# Side-chain changes in a minibinder against a dehydrogenase domain

The target was the NAD-binding domain of a bacterial protein from the 6-phosphogluconate dehydrogenase family. The site spanned a helix near its N-terminus, several strands and the neighbouring loops.

Target sequence: MQLGMIGLGRMGANIVRRVVKGGHECVVYDHNPDAVKALAGEDNTTGVSSLRELRDRLSAPRVVWVMVPAGNITTGVIKELAETLDSGDIVIDGGNTYYRDDITHAKLLSDKGIHLLDTGTSGACGAWSVATV

Starting 92-residue minibinder: SLHDIIDLIIEEYEDEADEIVKKVKSAKERRKLRRVIKILARAGKKAMKTGRRQNVLVIIKTSSPEAKRAARRIARLFMRYVDNLVVRLRFQ

Folding the sequences together gives this model.
């Protein structure tokens, strides 16, 4: 299966390598082209220079993982994804996003039929699982 | 599948957490901390696959300050990368 990865810091890059080793294909983007170049030579890994190119190299329904710093950077990426991806595509915010930003990001994407898999604010307080070690 | 990718990503988080454990001197405490990692990884997979908030209380039988610090770092790592996972630790 294909995965789009946005954000190629140490964790993002390590996830890409593990996912590819697991038999999947990655299309990778970072605003720093050196980070893209560092991964683009690896098997089953395609480097791109824009989110539009990321979309074009992925087959629908697309799965895009966002591993950028929370706050304005994440918000900017989500807004651009809302204008770039297609209805039925899936975005996963892999960072620690503040609760109210999650609601805003979900609405931006859902207005375009794009799914956000980040439900840290689903509303219902779940029961606690307890473990002792 | 997407579930396979989630499993692989959580495995990466487990490996990052294990680097914290490797620095703990006591073998007994390391074994406990690795069980903490497994508990949190399972909850993290469930959180990501279902989209439902997972609340986990982990009770750790230790008086070691080093083990307590490591456990807190492990919990922070998982909560940083899994938005719908909430972890609380209690030491006994």
């Amino acid at each position: 299966m294909q995965l789009g990865m946005i954000g190629l810091g140490r964790m993002g890059a390590n996830i890409v390598r593990r996912v590819v080793k697991g038999g999947h294909e990655c299309v990778v983007y970072d605003h720093n082209p050196d980070a893209v170049k560092a991964l683009a030579g690896e098997d089953n890994t395609t480097g791109v220079s824009s989110l539009r190119e990321l979309r074009d190299r992925l087959s629908a329904p697309r799965v895009v993982w966002v591993m950028v710093p929370a706050g304005n950077i994440t918000t900017g990426v989500i807004k651009e994804l809302a204008e770039t991806l297609d209805s039925g595509d899936i975005v996963i915010d892999g960072g620690n996003t503040y609760y109210r930003d999650d609601i805003t990001h979900a609405k931006l994407l859902s207005d375009k039929g794009i799914h956000l898999l980040d439900t840290g604010t689903s509303g219902a307080c779940g029961a606690w699982s307890v473990a002792t070690v | 599948s997407l579930h396979d990718i989630i499993d692989l990503i959580i495995e990466e988080y487990e490996d990052e957490a294990d680097e914290i454990v490797k620095k703990v001197k006591s073998a007994k405490e390391r074994r406990k901390l690795r069980r903490v990692i497994k508990i949190l990884a399972r909850a993290g997979k469930k959180a990501m696959k279902t989209g439902r908030r997972q609340n986990v209380l982990v009770i750790i039988k230790t008086s070691s300050p080093e083990a307590k610090r490591a456990a807190r770092r492990i919990a922070r790592l998982f909560m940083r990368y899994v938005d719908n996972l909430v972890v609380r630790l209690r030491f006994q």

All structures and binding outcomes here were computed, not measured. Each variant was built on and compared with the parent sequence, meaning the best design so far.

## 1. R53E+R88K

The binder's loop residue Arg53 grazed target Ser122, while Arg88, on its second strand, lay against target Trp128. For binding, R53E+R88K was predicted to be neutral, and it was not kept. Glu53 stayed peripheral and Lys88 still met Trp128, suggesting that either long side chain could cover the ring.

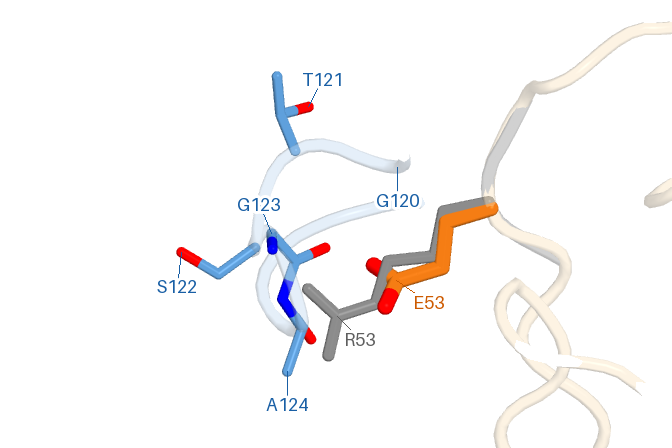
R53E near target Thr121, Ser122 and Gly123, with the old side chain gray, the new one orange and target residues blue. Dashes in these pictures mark polar contacts in a single prediction; the text counts only contacts that most of the models share.

## 2. D83P

Asp83, in a binder loop, touched target Asp118 and sat near Asp93 and Asp102. The model suggested that D83P left affinity higher than before, and this became the parent sequence. Pro83 kept the Asp118 contact without the negative charge, probably relieving repulsion. Elsewhere, binder Glu16 gained a hydrogen bond to target Asn14.

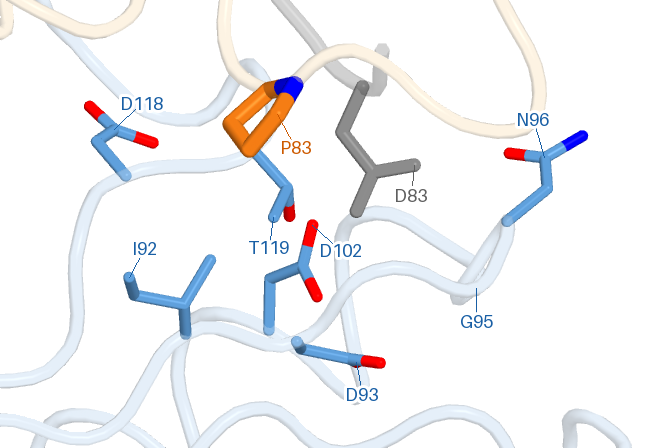
D83P among target Asp93, Asp102 and Asp118.

## 3. R35M

Arg35, on the binder's second helix, rested against target Val133. Predicted binding after R35M remained comparable, so arginine stayed. Methionine made the same contact, which apparently needed no charge.

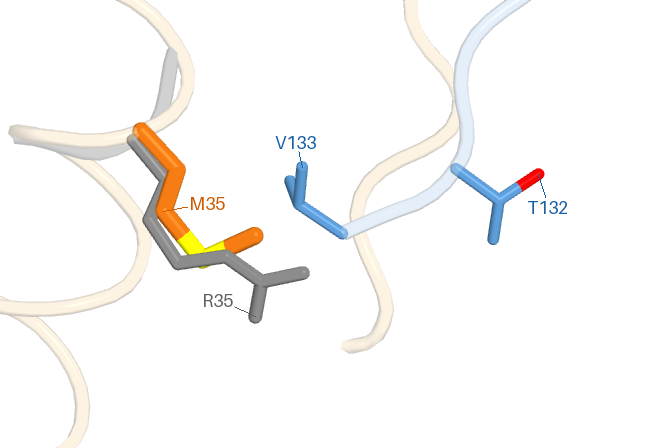
R35M beside target Thr132 and Val133.

## 4. E11P

Glu11, on the binder's first helix, lay against target Arg18 and formed a salt bridge with it. E11P was classed as strongly affinity-lowering in the prediction and was dropped. Pro11 hardly reached Arg18, and binder Leu8 lost contact with target Arg18 and Val19. Proline lacks the backbone amide hydrogen that a helix uses, so it probably distorted this stretch as well as removing the charge.

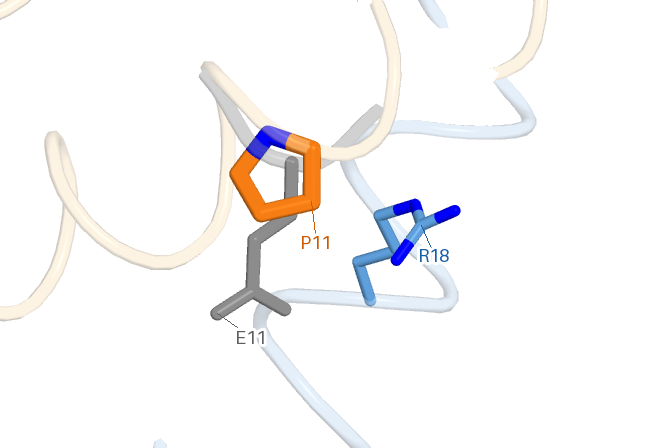
E11P opposite target Arg18.

## 5. L2M+D15N

On the same helix, Leu2 skimmed target Met1 and Val63, while Asp15 formed a salt bridge with target Arg18. The L2M+D15N binder was predicted to bind more weakly than the parent sequence and was set aside. Met2 settled against target Met1, Val63 and Ile92, but Asn15 lost the salt bridge. That loss may have outweighed the added packing, though neither change was tried alone.

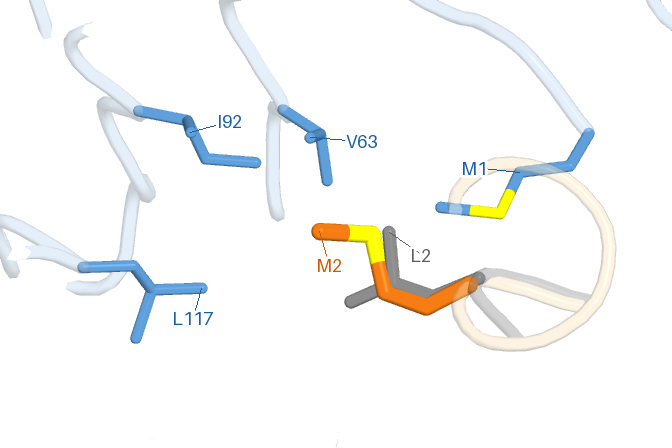
L2M near target Met1, Val63 and Ile92.

## 6. L8E

Leu8, on the binder's first helix, nestled against target Arg18, Val19 and Gly22. Per the model, L8E probably lowered affinity, so leucine stayed. Glu8 retained only the Arg18 contact, suggesting that a carboxylate was a poor match for the nonpolar surface around Val19.

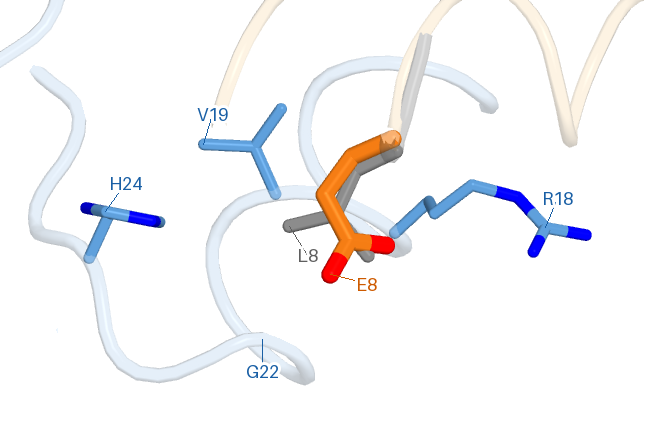
L8E facing target Arg18, Val19 and Gly22.

## 7. N55S

Asn55, on the binder's first strand, hydrogen-bonded to the backbone of target Ala127, touched Trp128 and paired backbone to backbone with Ser129. N55S was computed to be neutral for binding and was not adopted. Serine lost the Ala127 bond but kept the other contacts, so the strand pairing may have mattered more.

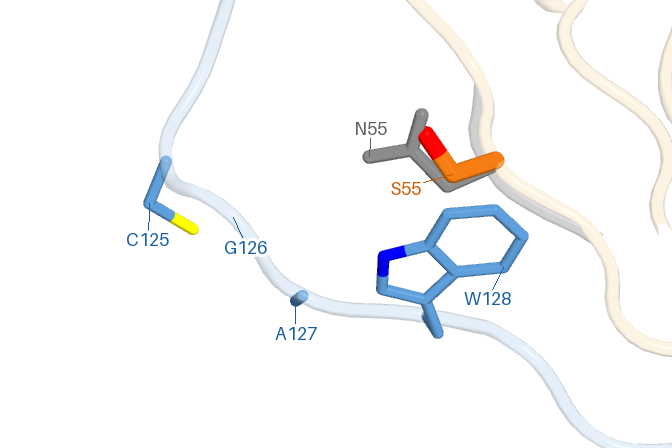
N55S beside target Ala127 and Trp128.

## 8. N55R

Arginine then replaced the same Asn55, next to target Ala127, Trp128 and Ser129. The model suggested that N55R left affinity where it was, and the parent sequence stood. Arg55 traded the Ala127 bond for contact with target Gly126 and preserved the rest. Side-chain size seemed to matter little here.

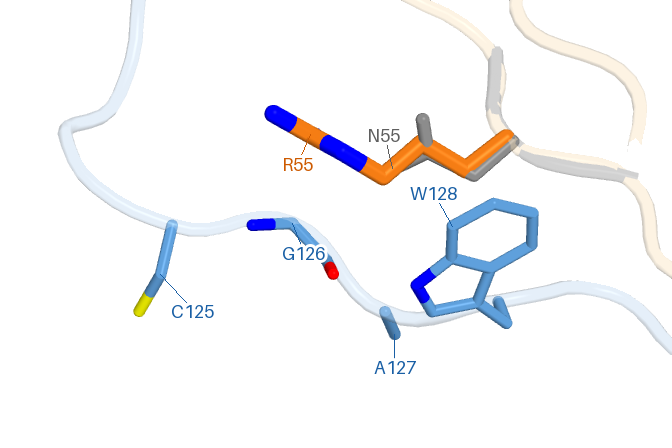
N55R beside target Gly126, Ala127 and Trp128.

## 9. P83Y

The binder's loop residue Pro83 rested on target Asp118. Modelled binding after P83Y deteriorated, so proline remained. Tyr83 reached both Asp118 and Thr119, but other contacts vanished, including binder Tyr13 with target Ile15 and binder Glu16 with target Asn14. Being uncharged was apparently not enough, and the bulky ring may have shifted how the binder sat.

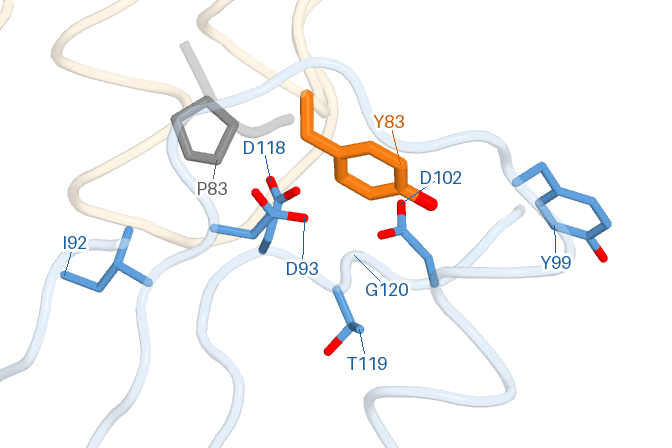
P83Y near target Asp93, Asp118 and Thr119.

## 10. E16Y

Glu16, on the binder's first helix, formed a salt bridge with target Arg10, touched Met11 and hydrogen-bonded to Asn14. E16Y was predicted to be affinity-preserving and was not carried forward. Tyr16 lay against Arg10 and Met11, and this packing perhaps offset the lost polar interactions.

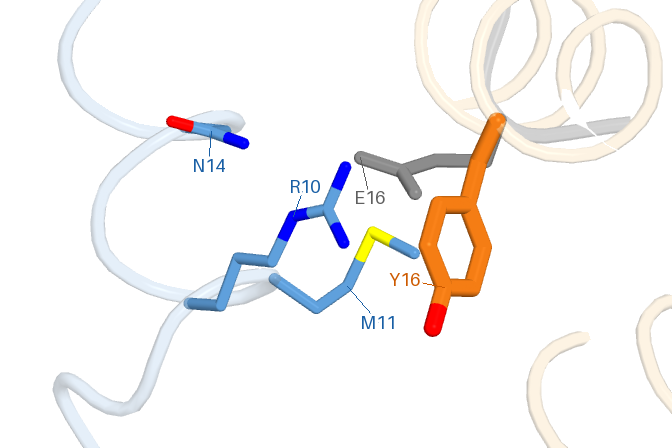
E16Y facing target Arg10, Met11 and Asn14.

## 11. L8D

Aspartate replaced binder Leu8, which had covered target Arg18, Val19 and Gly22. The L8D binder was expected to bind far more weakly than the parent sequence and was discarded. Like glutamate, aspartate touched only Arg18. Its shorter reach and poorer fit in helices could explain the larger penalty.

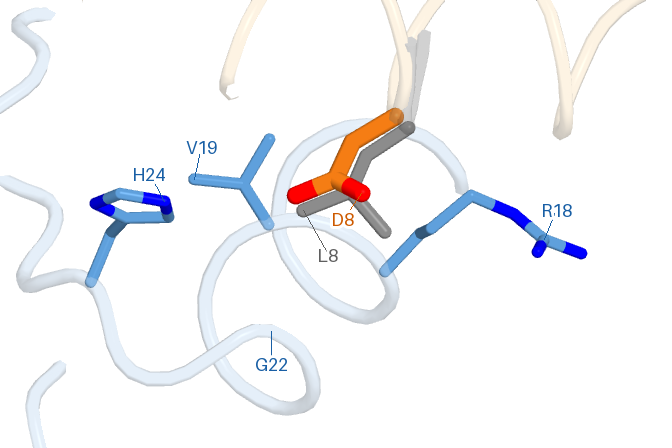
L8D facing target Arg18, Val19 and Gly22.

## 12. L57I

Leu57, on the binder's first strand, contacted target Val130 and made backbone hydrogen bonds with Ser129 and Ala131. Per the model, L57I probably did not alter affinity, and leucine was retained. Isoleucine kept those interactions and also reached target Trp128, which seemingly added little.

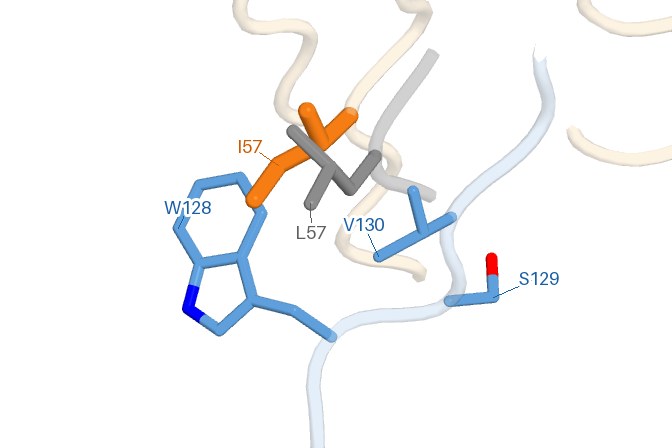
L57I alongside target Trp128, Ser129 and Val130.

## 13. D4H

Asp4, early in the binder's first helix, only brushed target His24. For predicted binding, D4H was neutral, leaving the parent sequence unchanged. His4 gained a hydrogen bond to His24, but at the interface's edge such a bond may be worth little more than one to water.

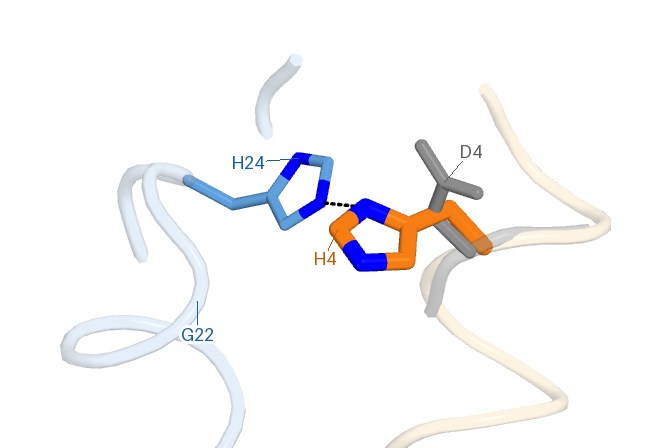
D4H near target Gly22 and His24.

## 14. D15E+N84G

Binder Asp15 paired its charge with target Arg18, while loop residue Asn84 touched target Asp118 and hydrogen-bonded to its backbone. The model suggested that D15E+N84G left affinity about where it was, so the pair was not kept. Glu15 maintained the salt bridge, whereas Gly84 merely grazed target Thr119. Either the Asn84 contacts were dispensable or the two changes offset each other.

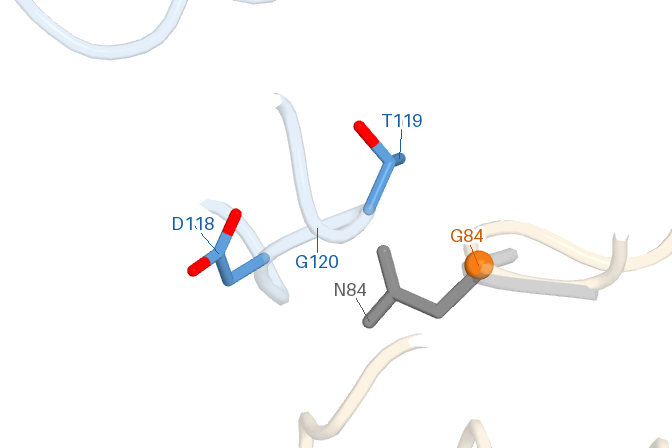
N84G beside target Asp118, Thr119 and Gly120.

## 15. I9V

Ile9, on the binder's first helix, pressed against target Ile15 and Trp65. Predicted binding after I9V improved, making this the parent sequence. Valine kept both partners, and binder Ile5 now reached Trp65 too. The smaller side chain may have let the helix settle more snugly.

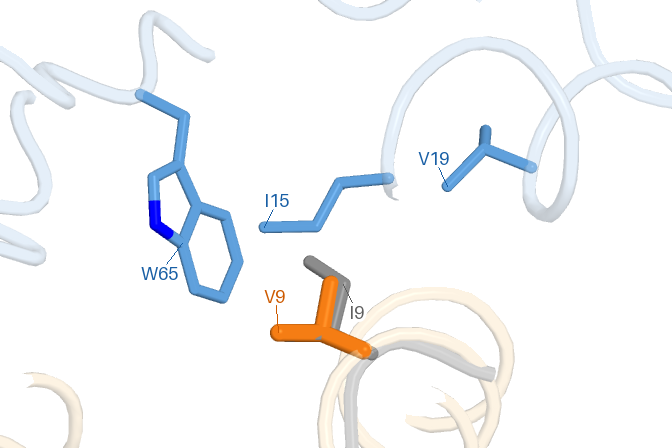
I9V against target Ile15, Val19 and Trp65.

## 16. L77F+N84G

Leu77, on the binder's third helix, had no consistent target contact. In this parent sequence, binder Asn84 touched target Thr119 and hydrogen-bonded to its backbone. L77F+N84G was classed as affinity-enhancing by the model, and both changes were kept. Phe77 reached target Met11, while Gly84 only skirted Asp118 and Thr119. Aromatic rings pack well against methionine, which offers a plausible explanation, but neither change was isolated and glycine's flexibility could also have contributed.

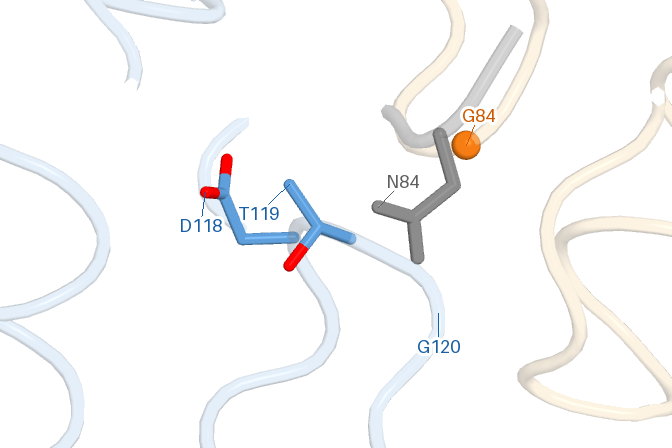
N84G near target Asp118, Thr119 and Gly120.

## 17. L57N

Asparagine replaced binder Leu57, which lay on target Val130 and paired with the backbones of Ser129 and Ala131. The L57N binder was predicted to bind about as strongly as the parent sequence and was not adopted. Asn57 kept those contacts, consistent with the backbone doing most of the work. Binder Arg53 and Asn55 gained backbone bonds to target Ala127, while binder Val86 and Arg88 lost touch with target Trp128.

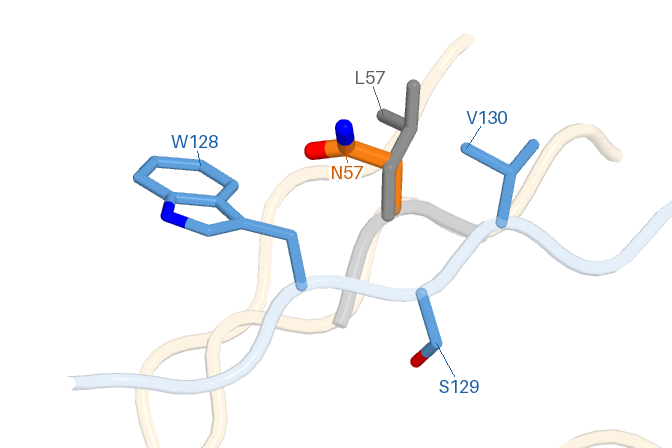
L57N alongside target Trp128, Ser129 and Val130.

## What this target wants from a binder

The best design carried I9V+L77F+D83P+N84G. Its predicted binding ranked far above that of the start, and its interface was modelled with confidence.

Final sequence: SLHDIIDLVIEEYEDEADEIVKKVKSAKERRKLRRVIKILARAGKKAMKTGRRQNVLVIIKTSSPEAKRAARRIARFFMRYVPGLVVRLRFQ

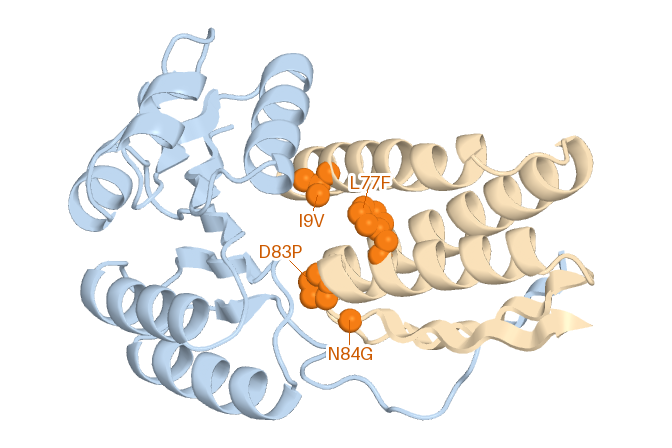
The final complex, with the target pale blue, the binder pale orange and side chains that differ from the start as orange spheres.

The predictions favored an unbroken first helix with a nonpolar face, where binder Ile5, Leu8 and Val9 covered target Ile15, Val19 and Trp65. Valine suited position 9 better than isoleucine. Alongside, binder Glu11, Glu12 and Asp15 supplied acidic partners for target Arg18, while position 16 accepted glutamate or tyrosine. The binder's aromatic Tyr13, Phe77 and Tyr81 gathered around target Met11.

Binder positions 55, 57, 59 and 61 paired through their backbones with the target strand from Ser129 to Val133. Positions 55 and 57 tolerated every side chain tried. Facing the target's aspartate cluster, position 83 fared best with compact, uncharged proline.

The predictions argued against acids at position 8, proline at 11, and aspartate or tyrosine at 83. Less certainly, they also argued against removing the charge at 15.